# Reshaping a minibinder against a Nitrososphaerota Toprim domain

The target is a Toprim domain-containing protein from Nitrososphaerota, possibly just one domain of it.

Target sequence: MKEIVRYLNESCDEGAVILVEGVSDRKALLERGVKGKIITLHEFLRNFKTDIKGLKLITLLDLDREGENILRRIEEKYSTLLRLDNSARMRLRMTQRYKRGLRTIHQIFMPP

The site is mostly helical, mixing charged side chains with hydrophobic ones such as Leu41, Leu45 and Ile74. A 72-residue minibinder meets it mainly through two helices.

Starting binder: NNYSPEELKKYEKKEKAAKRIRGKFAKKIRKKEGDSETQDKIFDLLTEYYETDNPEVFSPKDYEKRLKKIVQ

Computed backbone of the complex, before any changes:
Amino acid sequence: MKEIVRYLNESCDEGAVILVEGVSDRKALLERGVKGKIITLHEFLRNFKTDIKGLKLITLLDLDREGENILRRIEEKYSTLLRLDNSARMRLRMTQRYKRGLRTIHQIFMPP
Amino acid sequence: NNYSPEELKKYEKKEKAAKRIRGKFAKKIRKKEGDSETQDKIFDLLTEYYETDNPEVFSPKDYEKRLKKIVQ
């Protein structure tokens, strides 16, 4: 978990933005020590039309089937406009919280 | 880039409503996972719901009714 948080902070220092599903997920990331810019799916869909061309977007949508479907739609619609980075999401599947069955970003990143 | 506390509360309320409603139809949505056209409609509906601030224009009940029709 510390390595994933470090990767997120280093990526955001270089200009990446983190995409989460909701405000609870953003809160959990901030409380866990993530310091970069985090936008919710609501904010992304509402504001996409303006200033995100070429942006590196780190996708941290929920790891359940619904989150996977949303991610696929985002990839289909935005992969030519954005630099999508799913590597942190893939690494979360190796965490103990994921192995225990937790699937939302809020649950996985909640402080101990 | 920073939303007011009032805007954040409004956005969280809409997120919770959308998640609750999608949860009611989760099984039907999963049955349509291979149907790209239907999945596009589901995603576009969520986008429209989130873009529409006024609940008198696009309420949670309106979202639910339209989602139900898409996944029938």

All structures and outcomes here are computational predictions, untested by experiment. Each round makes replacements in the running best and is compared with it.

## Round 1: E12G + Y50W

Binder Glu12, in helix 1, rests against target Val23. Binder Tyr50, in helix 2, contacts target Leu41 and His42, with a backbone hydrogen bond to the latter. The pair is predicted to bind far worse and is dropped. The complex cannot be modelled confidently; glycine may loosen the helix, or tryptophan may be too bulky.

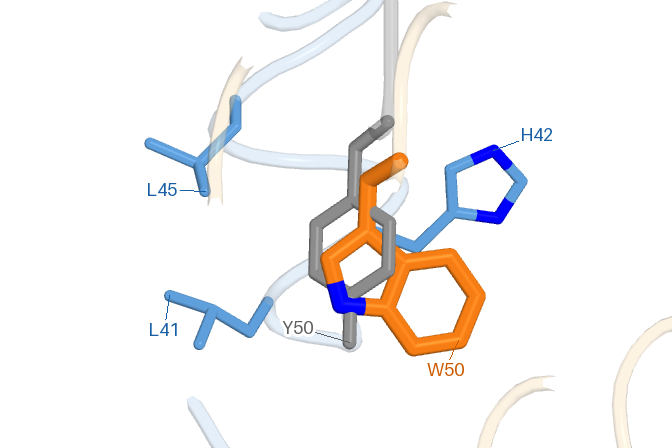
Y50W near target Leu41, His42 and Leu45, with the old side chain gray, the new one orange and target residues blue. Each close-up shows one of several predicted models, with close polar atoms joined by dashes; the description keeps to bonds found in a majority of the models.

## Round 2: D40E + E51Y

In helix 2, Asp40 forms a salt bridge with target Arg73, while Glu51 grazes target Leu45 and Arg46. The model gives impaired binding, so neither stays. Tyr51 gains a backbone hydrogen bond to Arg46, but Glu40 loses the bridge, perhaps the greater cost.

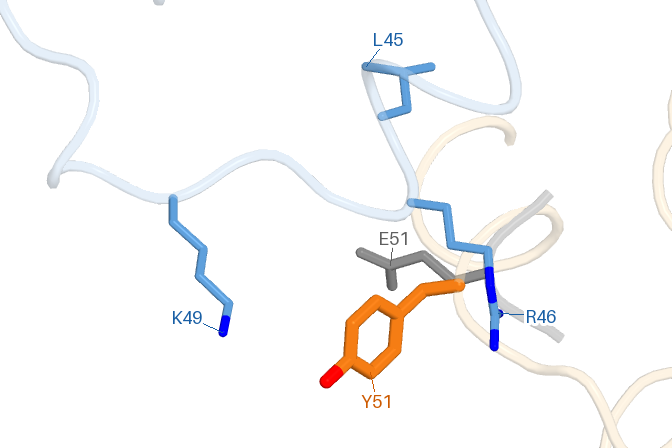
E51Y beside target Leu45, Arg46 and Lys49.

## Round 3: Y11N + E15F

In helix 1, Tyr11 leans on target His42; Glu15 contacts target Gly22 and His42 and hydrogen-bonds to the Val23 backbone. Predicted affinity decreases, and both are discarded. Asn11 hydrogen-bonds to His42, but Phe15, lying against target Glu21 and Gly22, cannot supply the bond to Val23, a plausible liability.

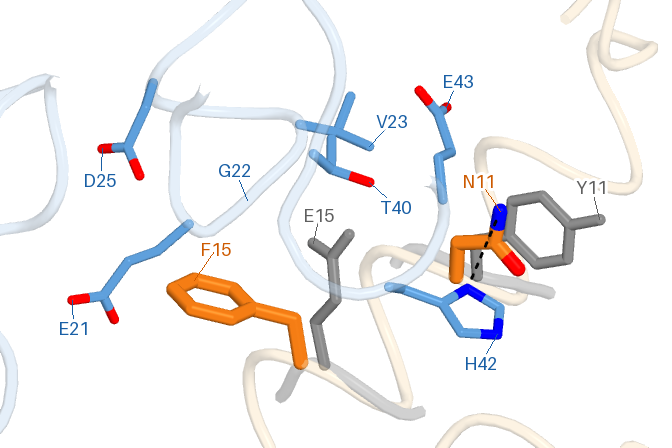
E15F and Y11N near target Glu21, Gly22, Val23 and His42.

## Round 4: E15D

Glu15 alone is now shortened by one methylene. This reduces modelled binding, so glutamate stays. Asp15 still bonds to the target's Val23 backbone but loses Gly22 and His42, suggesting that reach matters as well as the carboxylate.

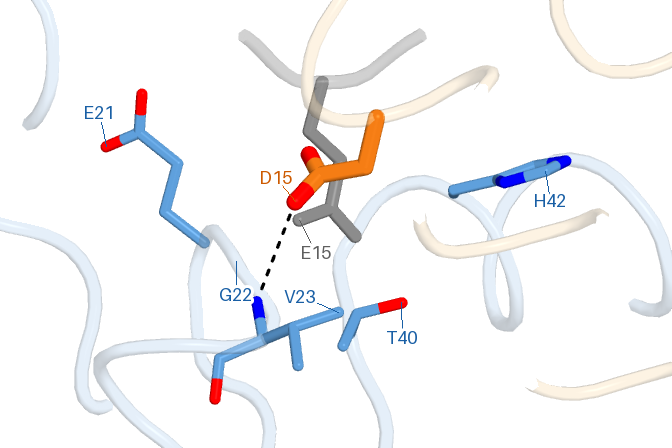
E15D beside target Gly22, Val23 and His42.

## Round 5: F25N + E51K

Phe25, in helix 1, has no lasting contact with the target, and Glu51 only skims target Leu45 and Arg46. The pair appears to leave predicted affinity higher and becomes the running best. Asn25 and Lys51 are just as peripheral, so the contacts do not explain the gain.

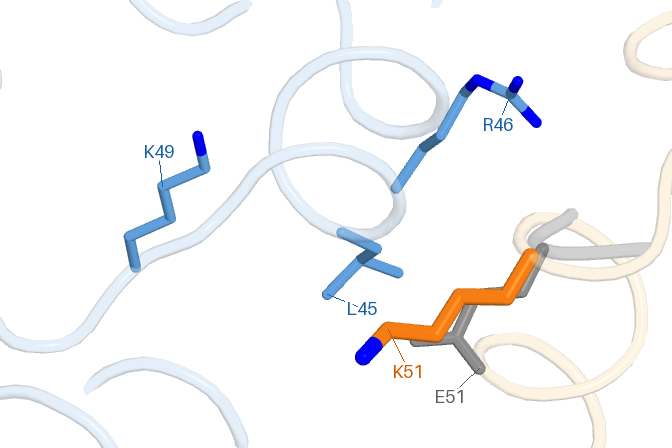
E51K near target Leu45, Arg46 and Lys49.

## Round 6: D44Q + D53E

Asp44, in helix 2, pairs with target Lys77, and the loop residue Asp53 with target Arg46. Against the running best, predicted binding is far worse, and both are rejected. Glu53 keeps its salt bridge, but neutral Gln44 disengages. Hydrogen bonds from binder Tyr11 to target Arg46 and binder Glu33 to target Asn69 also vanish. Losing the Lys77 charge pair probably contributes.

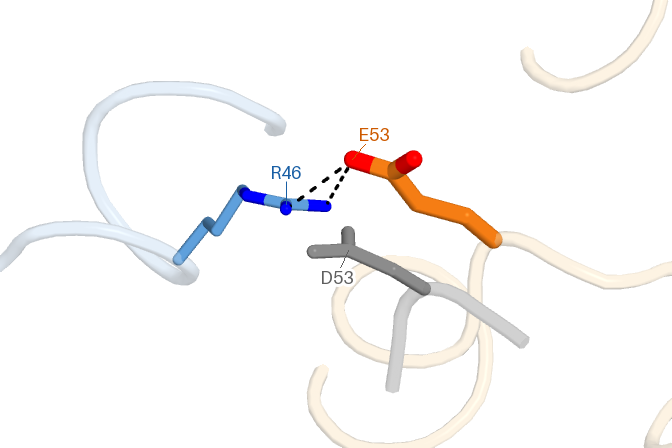
D53E beside target Arg46.

## Round 7: Y3P + F43L

Tyr3, in the N-terminal loop, contacts target Glu43 and hydrogen-bonds to Asn47. Phe43, in helix 2, sits among target Leu45, Arg73, Ile74 and Lys77. Modelled binding is essentially unaltered, and the running best stands. Pro3 hardly reaches Glu43, and Leu43 retains only Leu45 and Arg73. New contacts from binder Glu33, Tyr50 and Lys51 may compensate.

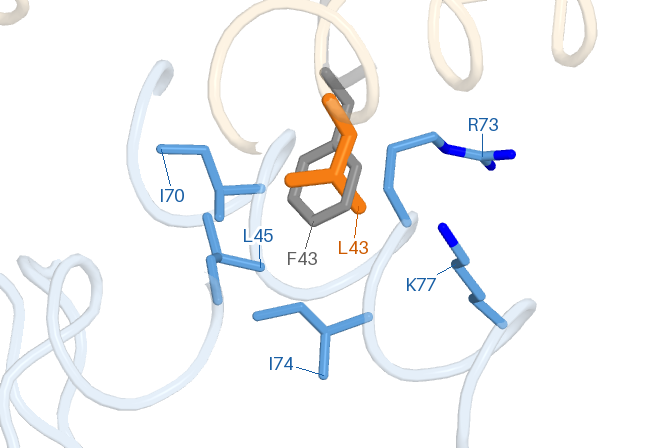
F43L among target Leu45, Ile70, Arg73, Ile74 and Lys77.

## Round 8: L46E + K51R

Both helix 2 residues make glancing contacts, Leu46 with target Leu41 and Lys51 with target Leu45 and Arg46. Predicted affinity falls steeply, and the pair is dropped. No reliable binding arrangement emerges. A carboxylate beside the target's leucines could be costly to bury, though Arg51 may share responsibility.

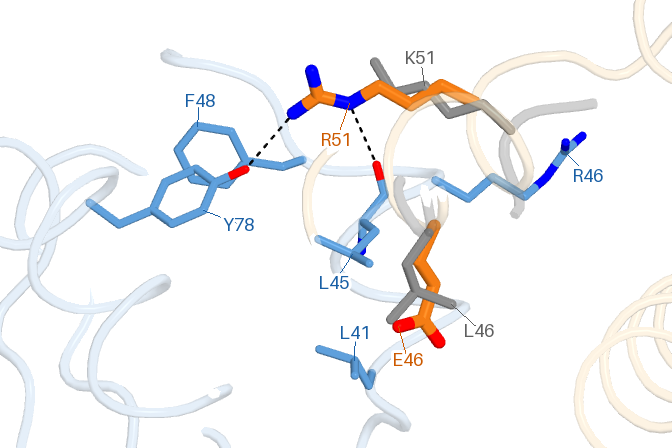
K51R and L46E near target Leu41, Leu45, Arg46 and Phe48.

## Round 9: Y11M + Q39M

Tyr11 contacts target His42 and hydrogen-bonds to Arg46; Gln39, in helix 2, lies against target Arg73. Together the replacements boost predicted binding and are carried forward. Met11 contacts target His42 and Glu43, with a backbone hydrogen bond to His42, while Met39 spans target Asn69 and Arg73. Flexible, nonpolar side chains may fit these surfaces better, though the credit cannot be divided.

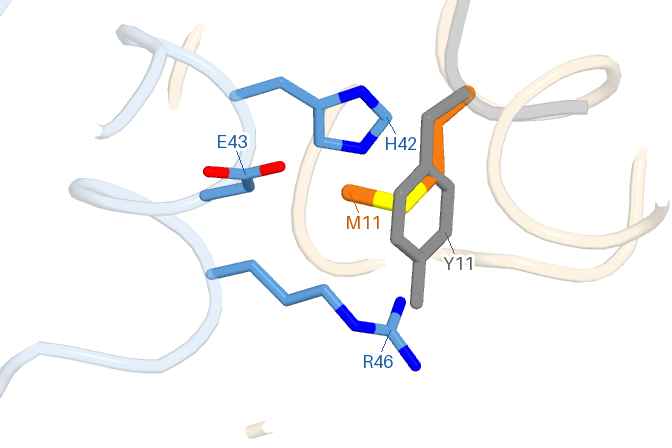
Y11M beside target His42, Glu43 and Arg46.

## Round 10: K14M

Lys14, in helix 1, lies against target His42. Methionine leaves computed affinity higher and joins the running best. Met14 keeps that contact, presumably covering the ring without the cost of desolvating a charge. Binder Glu7 gains a salt bridge to target Arg46 and binder Tyr50 gains contact with target Leu41, although Met11 loses its backbone hydrogen bond.

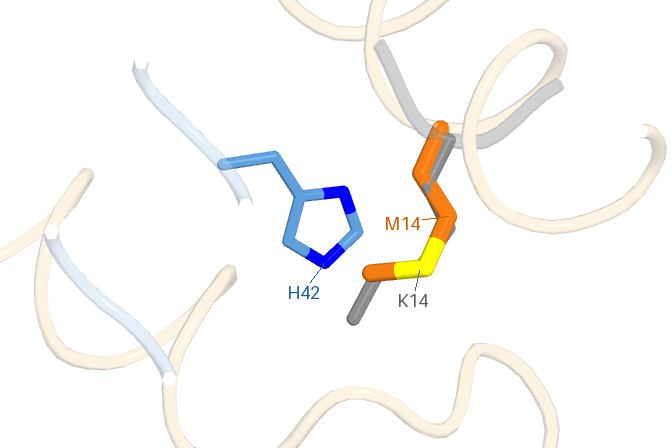
K14M against target His42.

## Round 11: N1R

The binder's terminal Asn1 brushes target Lys37, Ile39 and Glu43. Predicted binding is equivalent, so asparagine stays. Arg1 merely grazes target Asn47, as might be expected of a loose chain end.

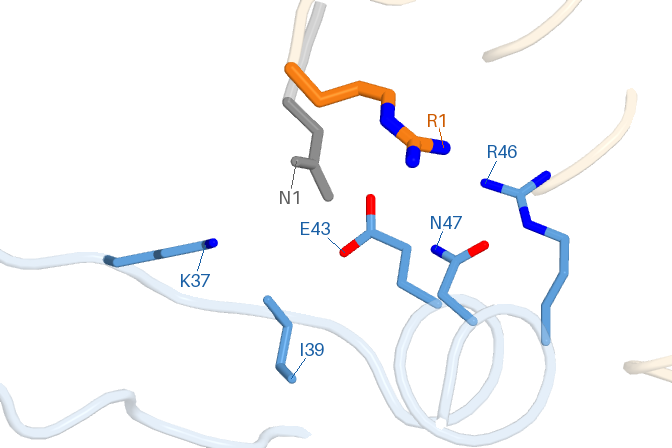
N1R near target Lys37, Ile39, Glu43 and Asn47.

## Round 12: L8R + D40E

Leu8, in helix 1, just reaches target Arg26, and Asp40 pairs with target Arg73. The model shows little change in binding, and neither is kept. Arg8 makes no persistent contact, while Glu40 switches to target Lys77. Unlike in round 2, it finds a replacement salt bridge, which may explain the tolerance.

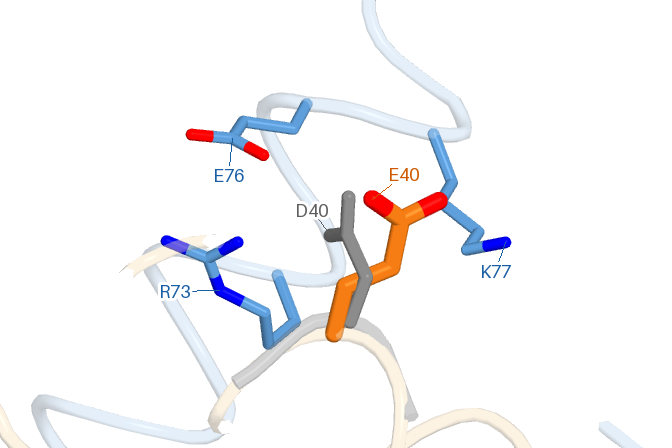
D40E near target Arg73, Glu76 and Lys77.

## Round 13: M14R + I29Q

In helix 1, Met14 covers target His42 and Ile29 skims target Asn69. Expected affinity decreases, and both are discarded. The new residues keep those contacts, but the bridge from binder Glu7 to target Arg46 disappears. As with lysine, positive charge at position 14 seems less suitable, although Gln29 may contribute.

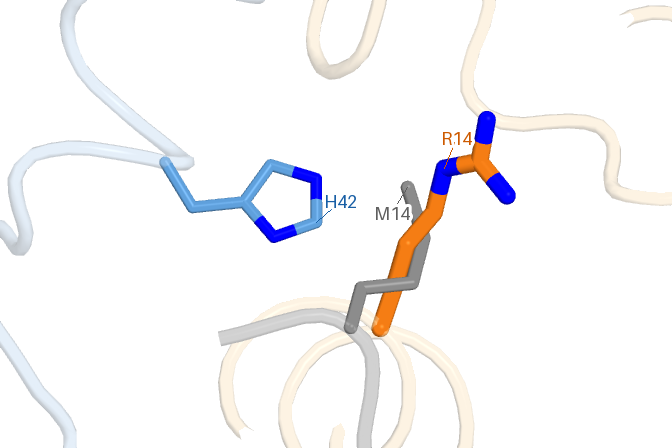
M14R against target His42.

## Round 14: Y3Q

Tyr3 now rests on target Glu43 and hydrogen-bonds to Arg46. The replacement does not appreciably alter predicted binding, so tyrosine remains. Gln3 hydrogen-bonds to Glu43 instead, and the ring appears dispensable.

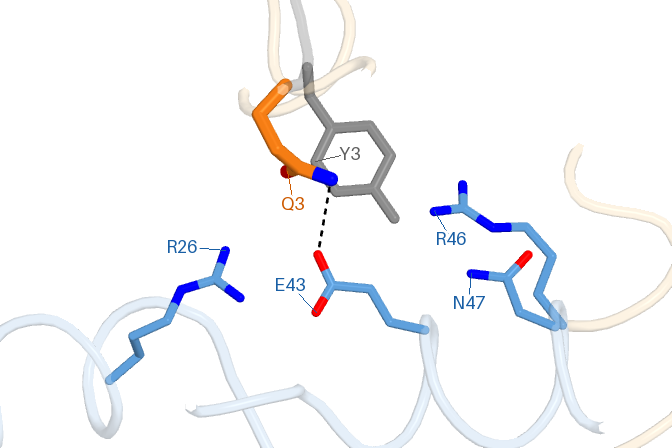
Y3Q near target Glu43, Arg46 and Asn47.

## Round 15: D53E

Asp53 now hydrogen-bonds to target His42 while pairing with Arg46. Lengthening it leaves modelled affinity lower, and aspartate stays. Glu53 keeps the salt bridge but loses His42, and binder Glu7 parts from Arg46. The shorter acid apparently serves both target residues at once, so this replacement may also have contributed in round 6.

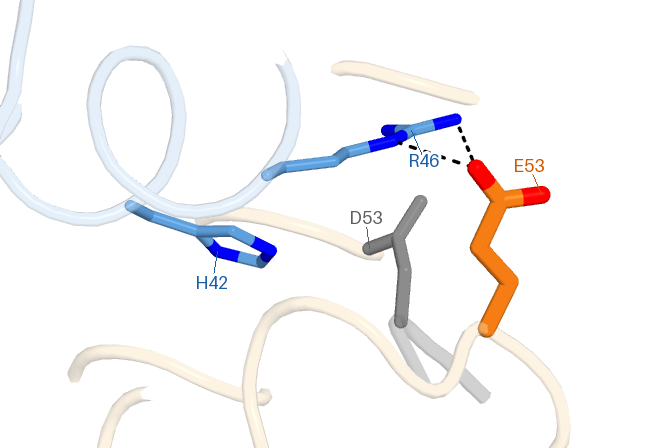
D53E beside target His42 and Arg46.

## Round 16: N2E + R22K

The loop residue Asn2 has no stable target partner; Arg22, in helix 1, bridges target Glu21 and Glu66. Predicted binding matches the running best, which is retained. Glu2 stays disengaged and Lys22 pairs only with Glu66, so one salt bridge may suffice here.

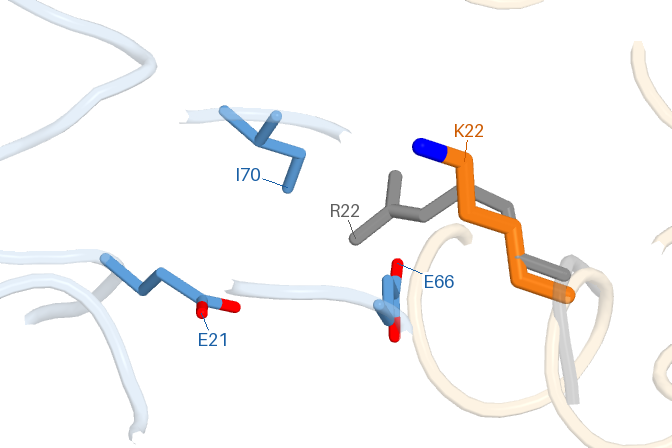
R22K near target Glu21, Glu66 and Ile70.

## Round 17: R22L + D53L

Leucines replace Arg22, the partner of target Glu21 and Glu66, and Asp53, the partner of target His42 and Arg46. Modelled binding is severely impaired, and both are rejected. Leu22 still touches Glu66 and Leu53 touches Arg46, but their salt bridges are gone, as is that of binder Glu7. Nonpolar contact seems a poor substitute for charge pairing at one or both positions.

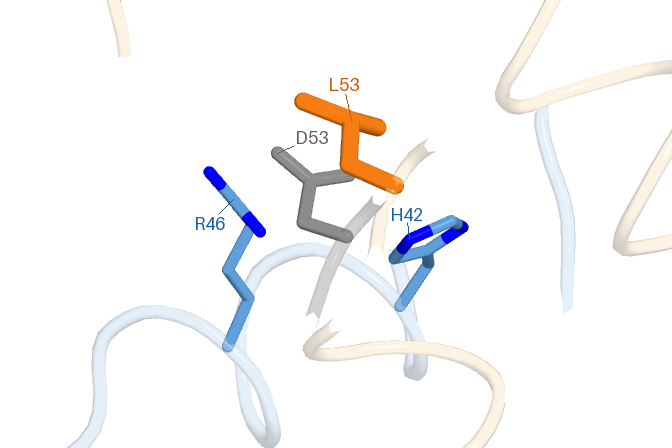
D53L beside target His42 and Arg46.

## Round 18: E15Y + E33L

Glu15 contacts target Gly22 and bonds to the Val23 backbone. Glu33, also in helix 1, pairs with target Arg65 and hydrogen-bonds to Asn69. Predicted affinity drops, so both glutamates stay. Tyr15 trades its Val23 bond for one to target Asp62, and Leu33 only brushes target Asn69 and Arg72. Either loss of polar anchoring could be responsible.

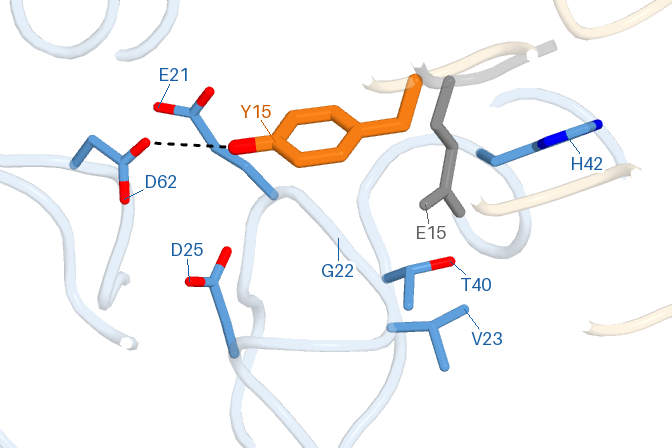
E15Y near target Glu21, Gly22, Val23 and Asp62.

## Round 19: D44E

Asp44, the partner of target Lys77, is lengthened by one methylene. Predicted binding hardly changes, and aspartate is kept. Glu44 preserves the salt bridge that glutamine lost, suggesting that charge matters more than length here.

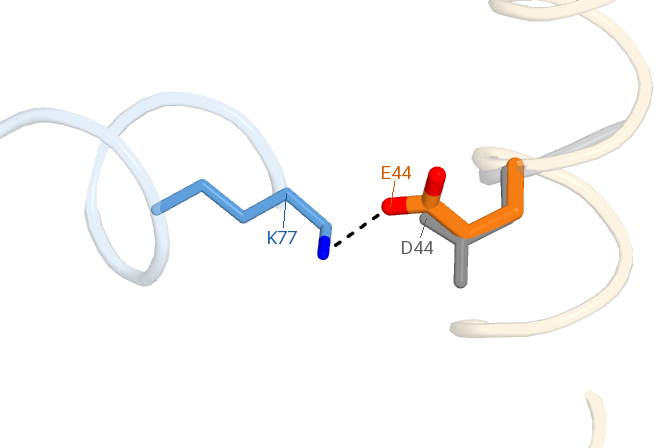
D44E beside target Lys77.

## The resulting design: Y11M + K14M + F25N + Q39M + E51K

The overall best comes from round 10. It is predicted to bind far better than the start, with a confidently modelled interface.

Final binder: NNYSPEELKKMEKMEKAAKRIRGKNAKKIRKKEGDSETMDKIFDLLTEYYKTDNPEVFSPKDYEKRLKKIVQ

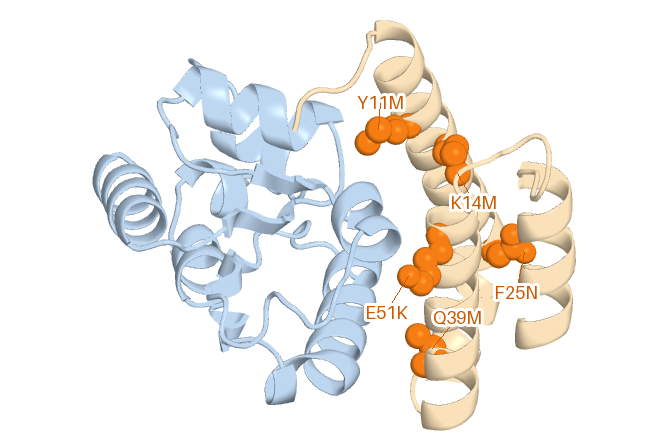
The final complex, with the target pale blue, the binder pale orange and side chains that differ from the start as orange spheres.

## What the target wants

The predictions favor uncharged, flexible contact around target His42, supplied by binder Met11 and Met14, with Met39 against target Asn69 and Arg73. Only Met14 is supported by a single replacement. Binder Phe43, Thr47 and Tyr50 cover the hydrophobic patch around target Leu45, although a variant with leucine at 43 is tolerated.

Around these contacts, they favor complementary polar groups on the binder: Glu15 for the target's Val23 backbone, Asp53 for His42 and Arg46, arginine or lysine at 22 for Glu66, and acids at 7, 33, 40 and 44 for Arg46, Arg65, Arg73 and Lys77 respectively. Length appears important at 15 and 53 but less so at 44, and the N-terminal loop is permissive.

The predictions argue against shortening Glu15 or lengthening Asp53. On the weaker evidence of paired replacements, they also disfavor neutralizing salt bridges, aromatics at 15, positive charge at 14, and the combinations E12G + Y50W and L46E + K51R.